# Mutating an antibody Fv against a YpoC-like domain

The site on the YpoC-like domain-containing protein of Bacillus benzoevorans posed a problem of mixed chemistry. Its helices and an adjoining loop placed aromatic and aliphatic groups among charges of both signs, so a binder had to cover nonpolar surface without stranding charged groups away from water or a partner.

Target sequence: MMKEQRITFFLDEWEKVKDELHGRFSKREQNDVPELMKKGIALFYEMIFWCNKGSVEFSREELEQLDLKPINAVERLSFITSRPSNYHSYVQLTELFIELEKIFSKEQIMKKASKP

Starting antibody Fv: VH: DVQLQESGPSLVKPSQTLSLTCSVTGDSVEAFKWSWIRKFPGNRLEYMGYVFLLGVTSYNPSLKSRISITRDTSKNQYYLDLNSVTTEDTATYYCANLYRGYWGQGTLVTVSA VL: DIVLTQSPATLSVTPGNSVSLSCRASQSERAVYHWYQQKSHESPRLLIKFANQLASGIPSRFSGSGSGTDFTLSINSVETEDFGMYFCQQESLSTYTFGGGTKLEIK

In silico complex, binder last:
């Protein structure tokens, strides 16, 4: 219950950041893109740890050990973090959020089916 | 075992910059949101802002033009700079990790000519 | 941008009685809410997280409830160590906001 409410919060905050990033790339205005991408990356880290542990942690070793994560998340986040102004990084970050939401939703359905 | 300790001047003159340091032991400032909060005379709390992963910051809109929060991960410290202070900035300043419930002891900063 | 209004501003209670403290948000936004206690000469202490989860080490006489714009902190059978300030706090990614506080004092 509380994890689901918090995940919705992260997704709503990501939508705001994503909309700003879309506007910047559409207008070819690169000024704020690195800072907006850093906000999006930080938000993704918060969300993925909440999906798995209900807390915010930062460590590469901890990320690799998480059960609920997109395929190749460690490598993809490393790429995105090293190239925050790149349009491909923005696309990858968007895909990571979509994938993680799907993974979390599937896990919640499976938990409910196995409890009774 | 997580401890936070504020340090900095107790007296600052109007129009100067208030600069505080939070020293953290027992946890890393690279993870979590590390915040500054202040308590005014009369017991009102005001959230000032945080620094987080990748140096990402978020600031109270009322302070956005004057505030800067930064960190030094090698020293495991994070910092508050508040520009152009007035007597209305007189308060007890706390550093905190709100998710974990860790707070420093607080430091009173008086802004006076 | 949520404004949190706490009521009453001061609440006088005899130890052993139960009380409820109110926090009202100015907007029905999807934010999360926490409750803090601050006694004289101490730093704030987290009591309730996510509106209704008791924080670690907090006595079970404390509880939280509410949703939308209305949140309540309840203290069942107030003890002498419970007197002090109580703050609600809204959390979103971009900002955090504290309510004005309720002072709980001995009657």
């Amino acid at each position: 219950m509380m994890k689901e409410q918090r995940i919705t919060f992260f997704l709503d905050e990501w939508e705001k950041v994503k909309d700003e990033l879309h506007g910047r790339f559409s207008k070819r205005e690169q000024n704020d893109v690195p800072e907006l991408m850093k906000k999006g990356i930080a938000l993704f880290y918060e969300m993925i740890f909440w999906c798995n542990k209900g807390s915010v942690e930062f460590s590469r070793e901890e990320l690799e050990q998480l059960d609920l994560k997109p395929i190749n998340a460690v490598e993809r986040l490393s790429f995105i973090t090293s190239r925050p102004s790149n349009y491909h990084s923005y696309v990858q970050l968007t895909e990571l959020f979509i994938e993680l939401e799907k993974i979390f939703s599937k896990e919640q359905i499976m938990k409910k089916a196995s409890k009774p | 075992d997580v401890q936070l300790q504020e340090s900095g001047p107790s007296l600052v003159k109007p129009s100067q910059t208030l600069s505080l340091t939070c020293s953290v032991t027992g946890d890393s400032v690279e993870a979590f949101k590390w915040s500054w909060i202040r308590k005014f005379p009369g017991n009102r709390l005001e959230y000032m802002g945080y620094v987080f992963l990748l140096g990402v910051t978020s600031y109270n809109p009322s302070l956005k033009s004057r505030i800067s929060i930064t960190r030094d991960t090698s020293k495991n410290q994070y910092y508050l700079d508040l520009n152009s202070v007035t007597t209305e900035d007189t308060a007890t300043y706390y550093c905190a990790n709100l998710y974990r419930g860790y707070w420093g002891q607080g430091t009173l900063v008086t802004v006076s000519a | 941008d949520i404004v949190l209004t706490q009521s009453p501003a001061t609440l006088s209670v005899t130890p052993g009685n139960s009380v409820s403290l109110s926090c009202r948000a100015s907007q029905s936004e999807r934010a999360v809410y926490h409750w803090y206690q601050q006694k004289s000469h101490e730093s704030p202490r987290l009591l309730i997280k996510f509106a209704n989860q008791l924080a670690s080490g907090i006595p079970s006489r404390f509880s939280g409830s509410g949703s939308g714009t209305d949140f309540t902190l309840s203290i069942n059978s107030v003890e002498t160590e419970d007197f002090g300030m109580y703050f609600c706090q809204q959390e979103s990614l971009s900002t955090y906001t504290f309510g004005g506080g309720t002072k709980l004092e001995i009657k």

Nothing was measured in a laboratory: all structures and outcomes were computed predictions. Each step mutated the running best and was compared with it. Binder residues carry H: (heavy chain) or L: (light chain) and are numbered sequentially along each chain, while target residues have no prefix.

## Step 1: H:Ala31Asn

H:Ala31Asn was predicted to strengthen binding to the target. In CDR-H1, alanine had rested against Phe58, whereas asparagine brushed the whole stretch from Phe58 to Glu61. Elsewhere, L:Phe50 left Met2, and H:Lys33 no longer lay near the like-charged Arg6. Relief of that repulsion may have helped, as may a polar amide beside a largely polar segment. The mutation was carried forward.

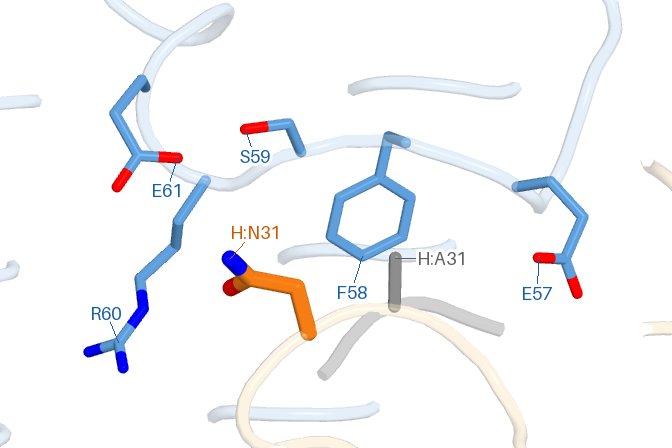
H:Ala31Asn beside target residues Glu57 to Glu61, with the old side chain in gray, the new one in orange and the target's residues in blue. The close-ups each come from a single predicted structure, whose polar contacts are dashed; some don't hold up in repeat predictions, and the text doesn't count them.

## Step 2: H:Val56Gly

The H:Val56Gly variant's modelled engagement with the target faded sharply. This CDR-H2 valine had lain against Lys38 and Lys39, and without it the antibody could not be placed reliably. Lysine stems offer hydrocarbon surface, so glycine probably gave up useful packing and may also have loosened the loop. Valine was retained.

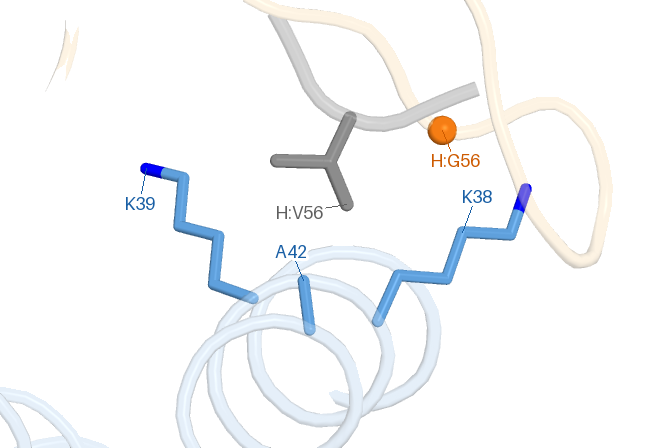
H:Val56Gly with target residues Lys38, Lys39 and Ala42.

## Step 3: H:Leu54Ala + H:Tyr99Pro

Introducing H:Leu54Ala + H:Tyr99Pro brought a steep decline in predicted binding. The CDR-H2 leucine had covered Lys38 and Ile41, and the CDR-H3 tyrosine had leaned on Glu57. The variant gave no trustworthy complex and was discarded. Alanine offers less nonpolar surface, while proline removes the aromatic ring and constrains the backbone, so either mutation could have been responsible.

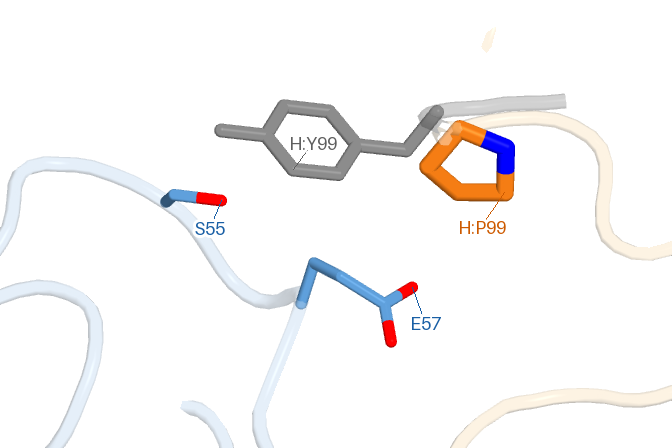
H:Tyr99Pro with target residues Ser55 and Glu57.

## Step 4: L:Leu93Gly

Relative to the running best, L:Leu93Gly kept computed affinity at baseline. The CDR-L3 leucine had packed against Phe9 and Phe10, whereas glycine only grazed Phe9 and Glu13, and L:Arg30 also lost its packing with Phe9. These contacts apparently brought little net benefit in this setting. The mutation was not adopted at this step.

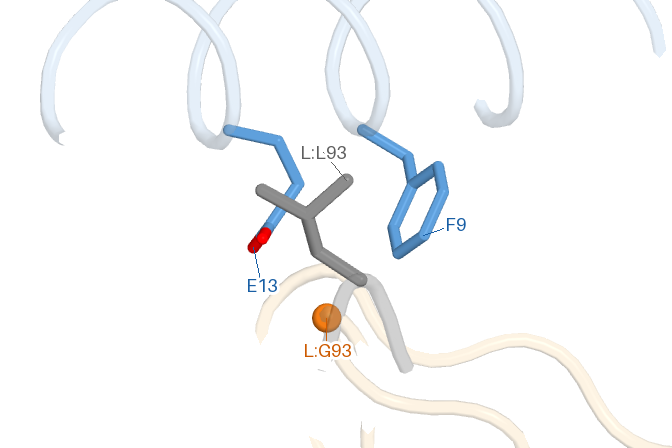
L:Leu93Gly with target residues Phe9 and Glu13, the old binder superimposed on the new pose.

## Step 5: H:Asn97His

The H:Asn97His variant was expected to bind on par with the running best. At this CDR-H3 position, amide and imidazole alike made only marginal contact with Glu57, consistent with an exchange of one lightly engaged polar group for another. Asparagine stayed.

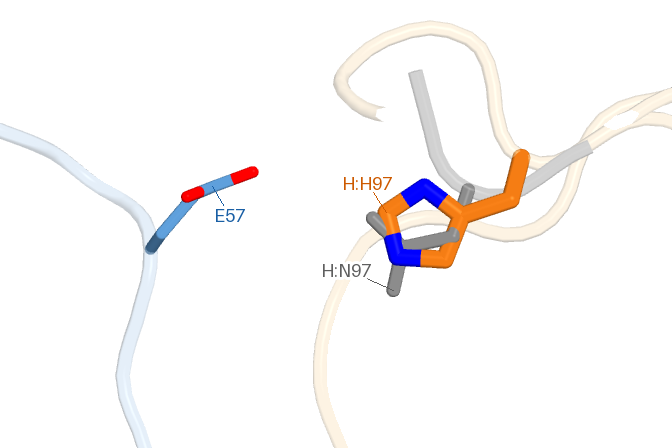
H:Asn97His with target residue Glu57.

## Step 6: L:Arg30Tyr + L:Glu91Asp

L:Arg30Tyr + L:Glu91Asp strengthened predicted binding. In CDR-L1, arginine had contacted Thr8 and Phe9 and formed a salt bridge with Asp12. Tyrosine lay against Gln5 and Phe9, hydrogen-bonded to Asp12 and made a backbone hydrogen bond with Arg6. In CDR-L3, aspartate preserved glutamate's salt bridge to Arg6 and added a backbone hydrogen bond with it.

L:Val32 and L:Leu93 also closed in on Arg6. The shorter acid may have drawn the light chain around this arginine, although the two contributions could not be separated. Both mutations were carried forward.

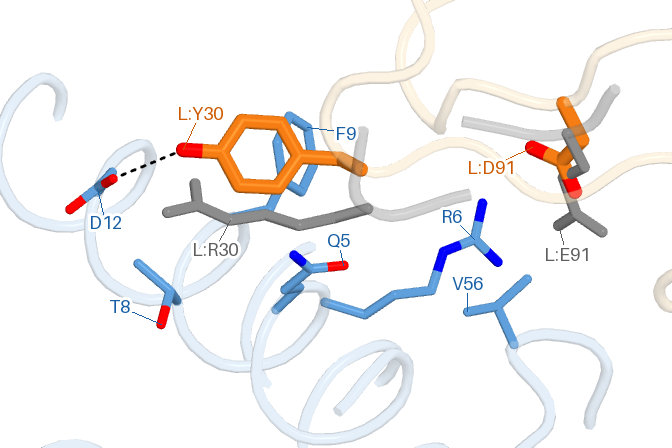
L:Arg30Tyr + L:Glu91Asp with target residues Gln5, Arg6, Thr8, Phe9 and Asp12.

## Step 7: L:Ser92Pro

The L:Ser92Pro variant's predicted engagement remained steady. Proline, like serine, only skimmed Arg6 and Phe9, suggesting that CDR-L3 tolerated a stiffer backbone here without profiting from it. The running best was unchanged.

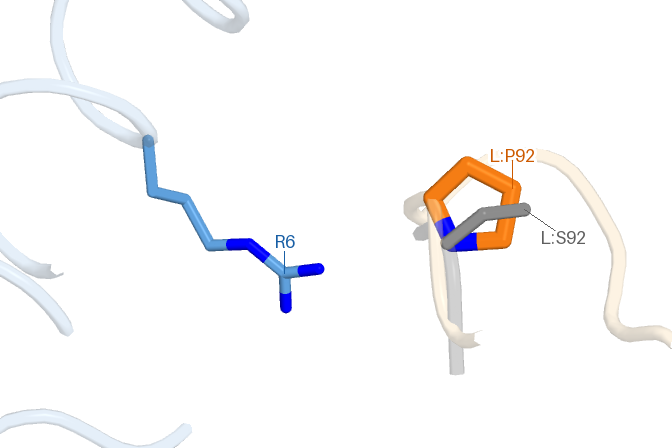
L:Ser92Pro with target residue Arg6.

## Step 8: H:Phe32Tyr + H:Leu54Tyr

Introducing H:Phe32Tyr + H:Leu54Tyr produced no appreciable shift in modelled binding. In CDR-H1, H:Tyr32 kept phenylalanine's contacts with Glu57 and Phe58 but lost Ser59. H:Tyr54 still covered Lys38 and Ile41 and reached further, to Tyr45 and Thr81, while H:Leu53 exchanged Ala42 for Phe58. There seemed to be room for a ring in CDR-H2, though gains and losses may have cancelled. Neither mutation was kept.

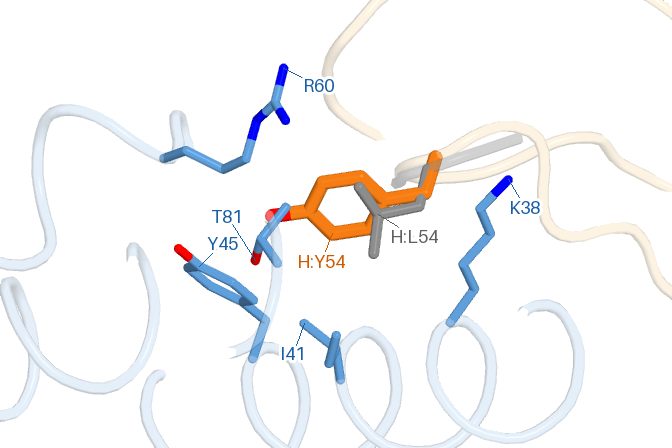
H:Leu54Tyr with target residues Lys38, Ile41, Tyr45, Arg60 and Thr81.

## Step 9: L:Tyr30Thr + L:Ser92Arg

Against the running best, L:Tyr30Thr + L:Ser92Arg held predicted affinity about level. Threonine retained Phe9 but gave up tyrosine's Gln5 contact and its hydrogen bonds with Arg6 and Asp12, while L:Arg92 merely brushed Phe9. Backbone hydrogen bonds between L:Asp91 and Arg6 and between H:Asn31 and Arg60 also disappeared, and H:Leu53 gained Phe58. The contacts did not explain why these losses cost so little. The pair was set aside.

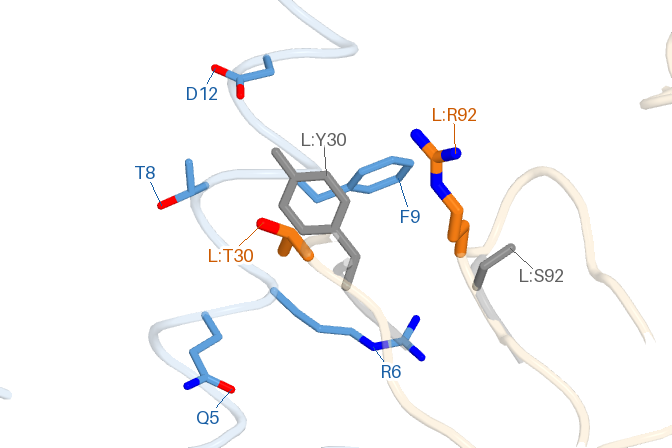
L:Tyr30Thr + L:Ser92Arg with target residues Gln5, Arg6, Thr8, Phe9 and Asp12.

## Step 10: H:Phe52Gly + H:Leu54Ile

The H:Phe52Gly + H:Leu54Ile variant was expected to bind more weakly than the running best. The CDR-H2 phenylalanine had spanned Ala42, Glu46 and Phe58, linking a target helix to the loop. Glycine made no lasting contact, and H:Leu53 lost Ala42. Because isoleucine preserved leucine's contacts with Lys38 and Ile41, the missing ring was the likelier cause, though it was not tested alone. The variant was dropped.

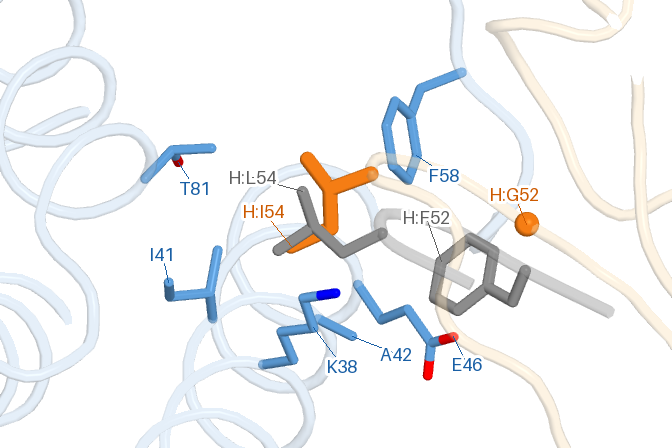
H:Phe52Gly + H:Leu54Ile with target residues Lys38, Ile41, Ala42, Glu46 and Phe58.

## Step 11: L:Leu93Gly

L:Leu93Gly was predicted to strengthen binding. Leucine had pressed on Arg6, Phe9 and Phe10, whereas glycine lightly touched Arg6 and Phe9, and H:Leu53 lost Ala42. The same mutation had been neutral in step 4, before L:Arg30Tyr + L:Glu91Asp brought the leucine against Arg6. Removing it may now have eased crowding around that arginine or let CDR-L3 relax, although the contacts alone did not account for the gain. The mutation was carried forward.

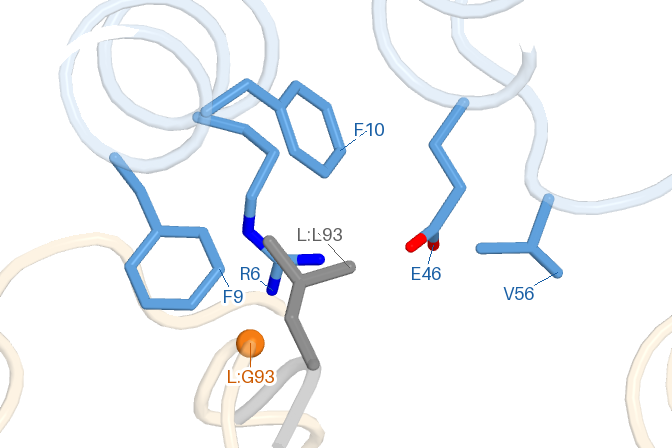
L:Leu93Gly with target residues Arg6, Phe9, Phe10, Glu46 and Val56.

## Step 12: H:Leu54His + H:Asn97Gln

The H:Leu54His + H:Asn97Gln variant's computed engagement faded. Histidine kept Lys38 and Ile41 but lost Thr81, which leucine reached in the running best. H:Asn97 by now hydrogen-bonded to Glu57, which the longer glutamine scarcely touched. A more polar group beside Ile41, the lost hydrogen bond, or both could have been the cause. Neither mutation was retained.

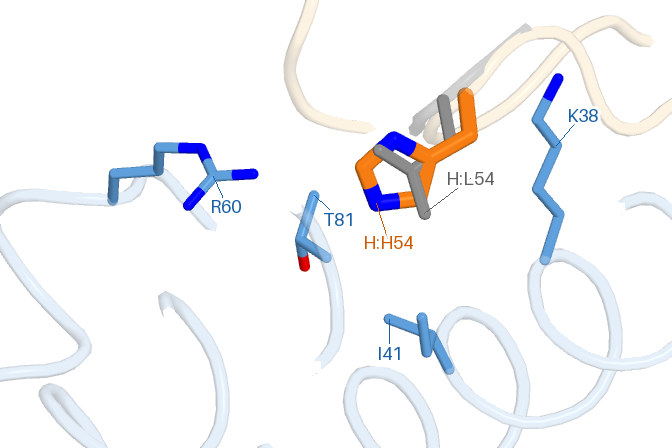
H:Leu54His with target residues Lys38, Ile41, Arg60 and Thr81.

## Step 13: L:Asp91Asn

With the running best as the baseline, L:Asp91Asn lowered predicted affinity. Asparagine still hydrogen-bonded to Arg6 but could not form aspartate's salt bridge. H:Phe32 and H:Arg100 also lost their packing with Glu57, while L:Phe50 gained Ser55. Since the acid and amide are nearly the same size, the result pointed to the value of a negative charge facing Arg6. Aspartate stayed.

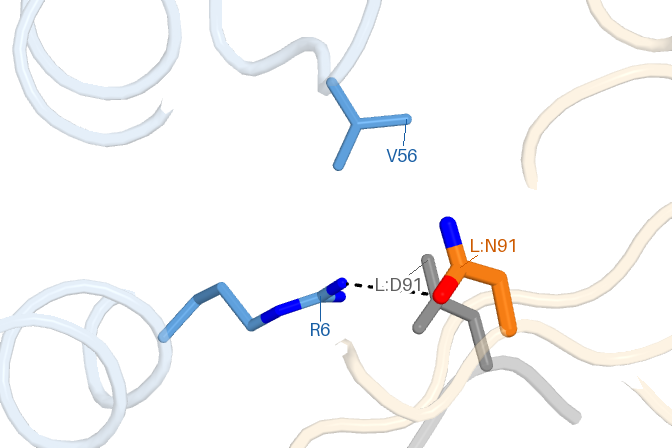
L:Asp91Asn with target residues Arg6 and Val56.

## Step 14: L:Ala31Gly

The L:Ala31Gly variant was expected to bind about as well as the running best. Both CDR-L1 residues made only glancing contact with Met2 and Arg6, so the methyl group probably contributed little. H:Phe52 lost Phe58 and H:Arg100 lost Glu57 without evident cost. The mutation was not adopted.

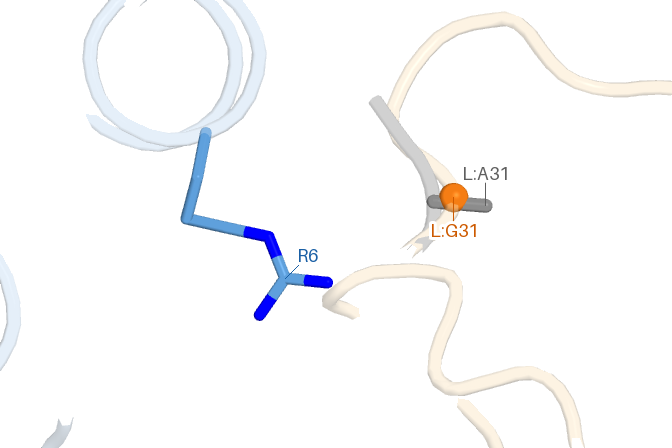
L:Ala31Gly with target residue Arg6.

## Step 15: L:Glu29Lys

L:Glu29Lys left predicted binding essentially unchanged. The CDR-L1 glutamate had no persistent target partner, and lysine only just reached Gln5, so the charge reversal apparently lay too far toward the rim to matter. A salt bridge between H:Glu30 and Arg60 was lost with no clear penalty. Glutamate was retained.

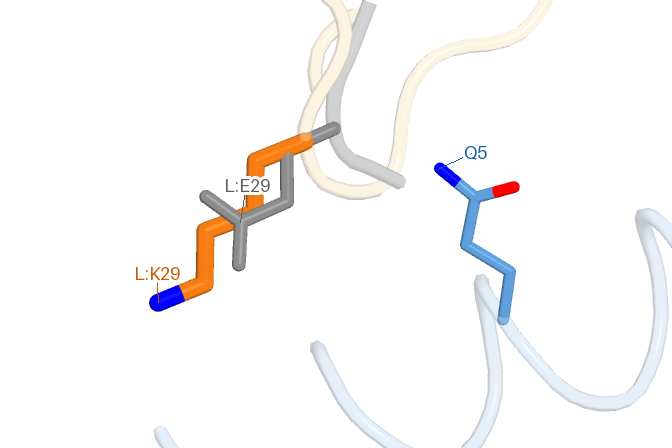
L:Glu29Lys with target residue Gln5.

## The resulting design and the target's preferences

The best design overall carried H:Ala31Asn + L:Arg30Tyr + L:Glu91Asp + L:Leu93Gly. It was predicted to bind far better than the starting Fv, and its interface was modelled with confidence.

Final sequence: VH: DVQLQESGPSLVKPSQTLSLTCSVTGDSVENFKWSWIRKFPGNRLEYMGYVFLLGVTSYNPSLKSRISITRDTSKNQYYLDLNSVTTEDTATYYCANLYRGYWGQGTLVTVSA VL: DIVLTQSPATLSVTPGNSVSLSCRASQSEYAVYHWYQQKSHESPRLLIKFANQLASGIPSRFSGSGSGTDFTLSINSVETEDFGMYFCQQDSGSTYTFGGGTKLEIK

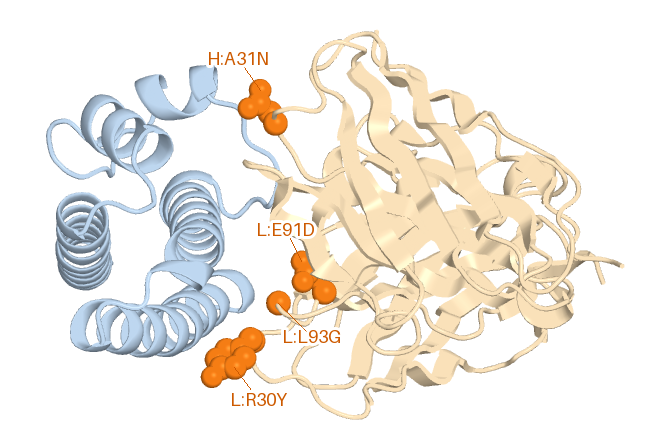
The whole final complex, with the target in pale blue, the binder in pale orange and the side chains that differ from the start as orange spheres.

On the light chain, the predictions favored an acid facing Arg6, supplied by L:Asp91, and glycine at L:93 once L:Tyr30 and L:Asp91 were present. L:Tyr30 combined packing on Phe9 with a hydrogen bond to Asp12, although threonine was tolerated there alongside L:Arg92. The substitutions tried at L:29, L:31 and L:92 made little apparent difference.

On the heavy chain, they favored a nonpolar CDR-H2 against the helix running through Lys38 to Glu46. The evidence was clearest for H:Val56, while paired mutations suggested an aromatic ring at H:52 and a bulky side chain such as leucine or tyrosine at H:54. Asparagine was preferred to alanine at H:31. In the final model, H:Phe32, H:Asn97 and H:Tyr99 held the loop around Glu57, and H:Lys33 paired with Glu46.

The predictions argued against neutralizing L:Asp91 or reducing H:Val56 to glycine. Less certainly, because these mutations came in pairs, they also disfavored glycine at H:52, alanine or histidine at H:54, glutamine at H:97 and proline at H:99.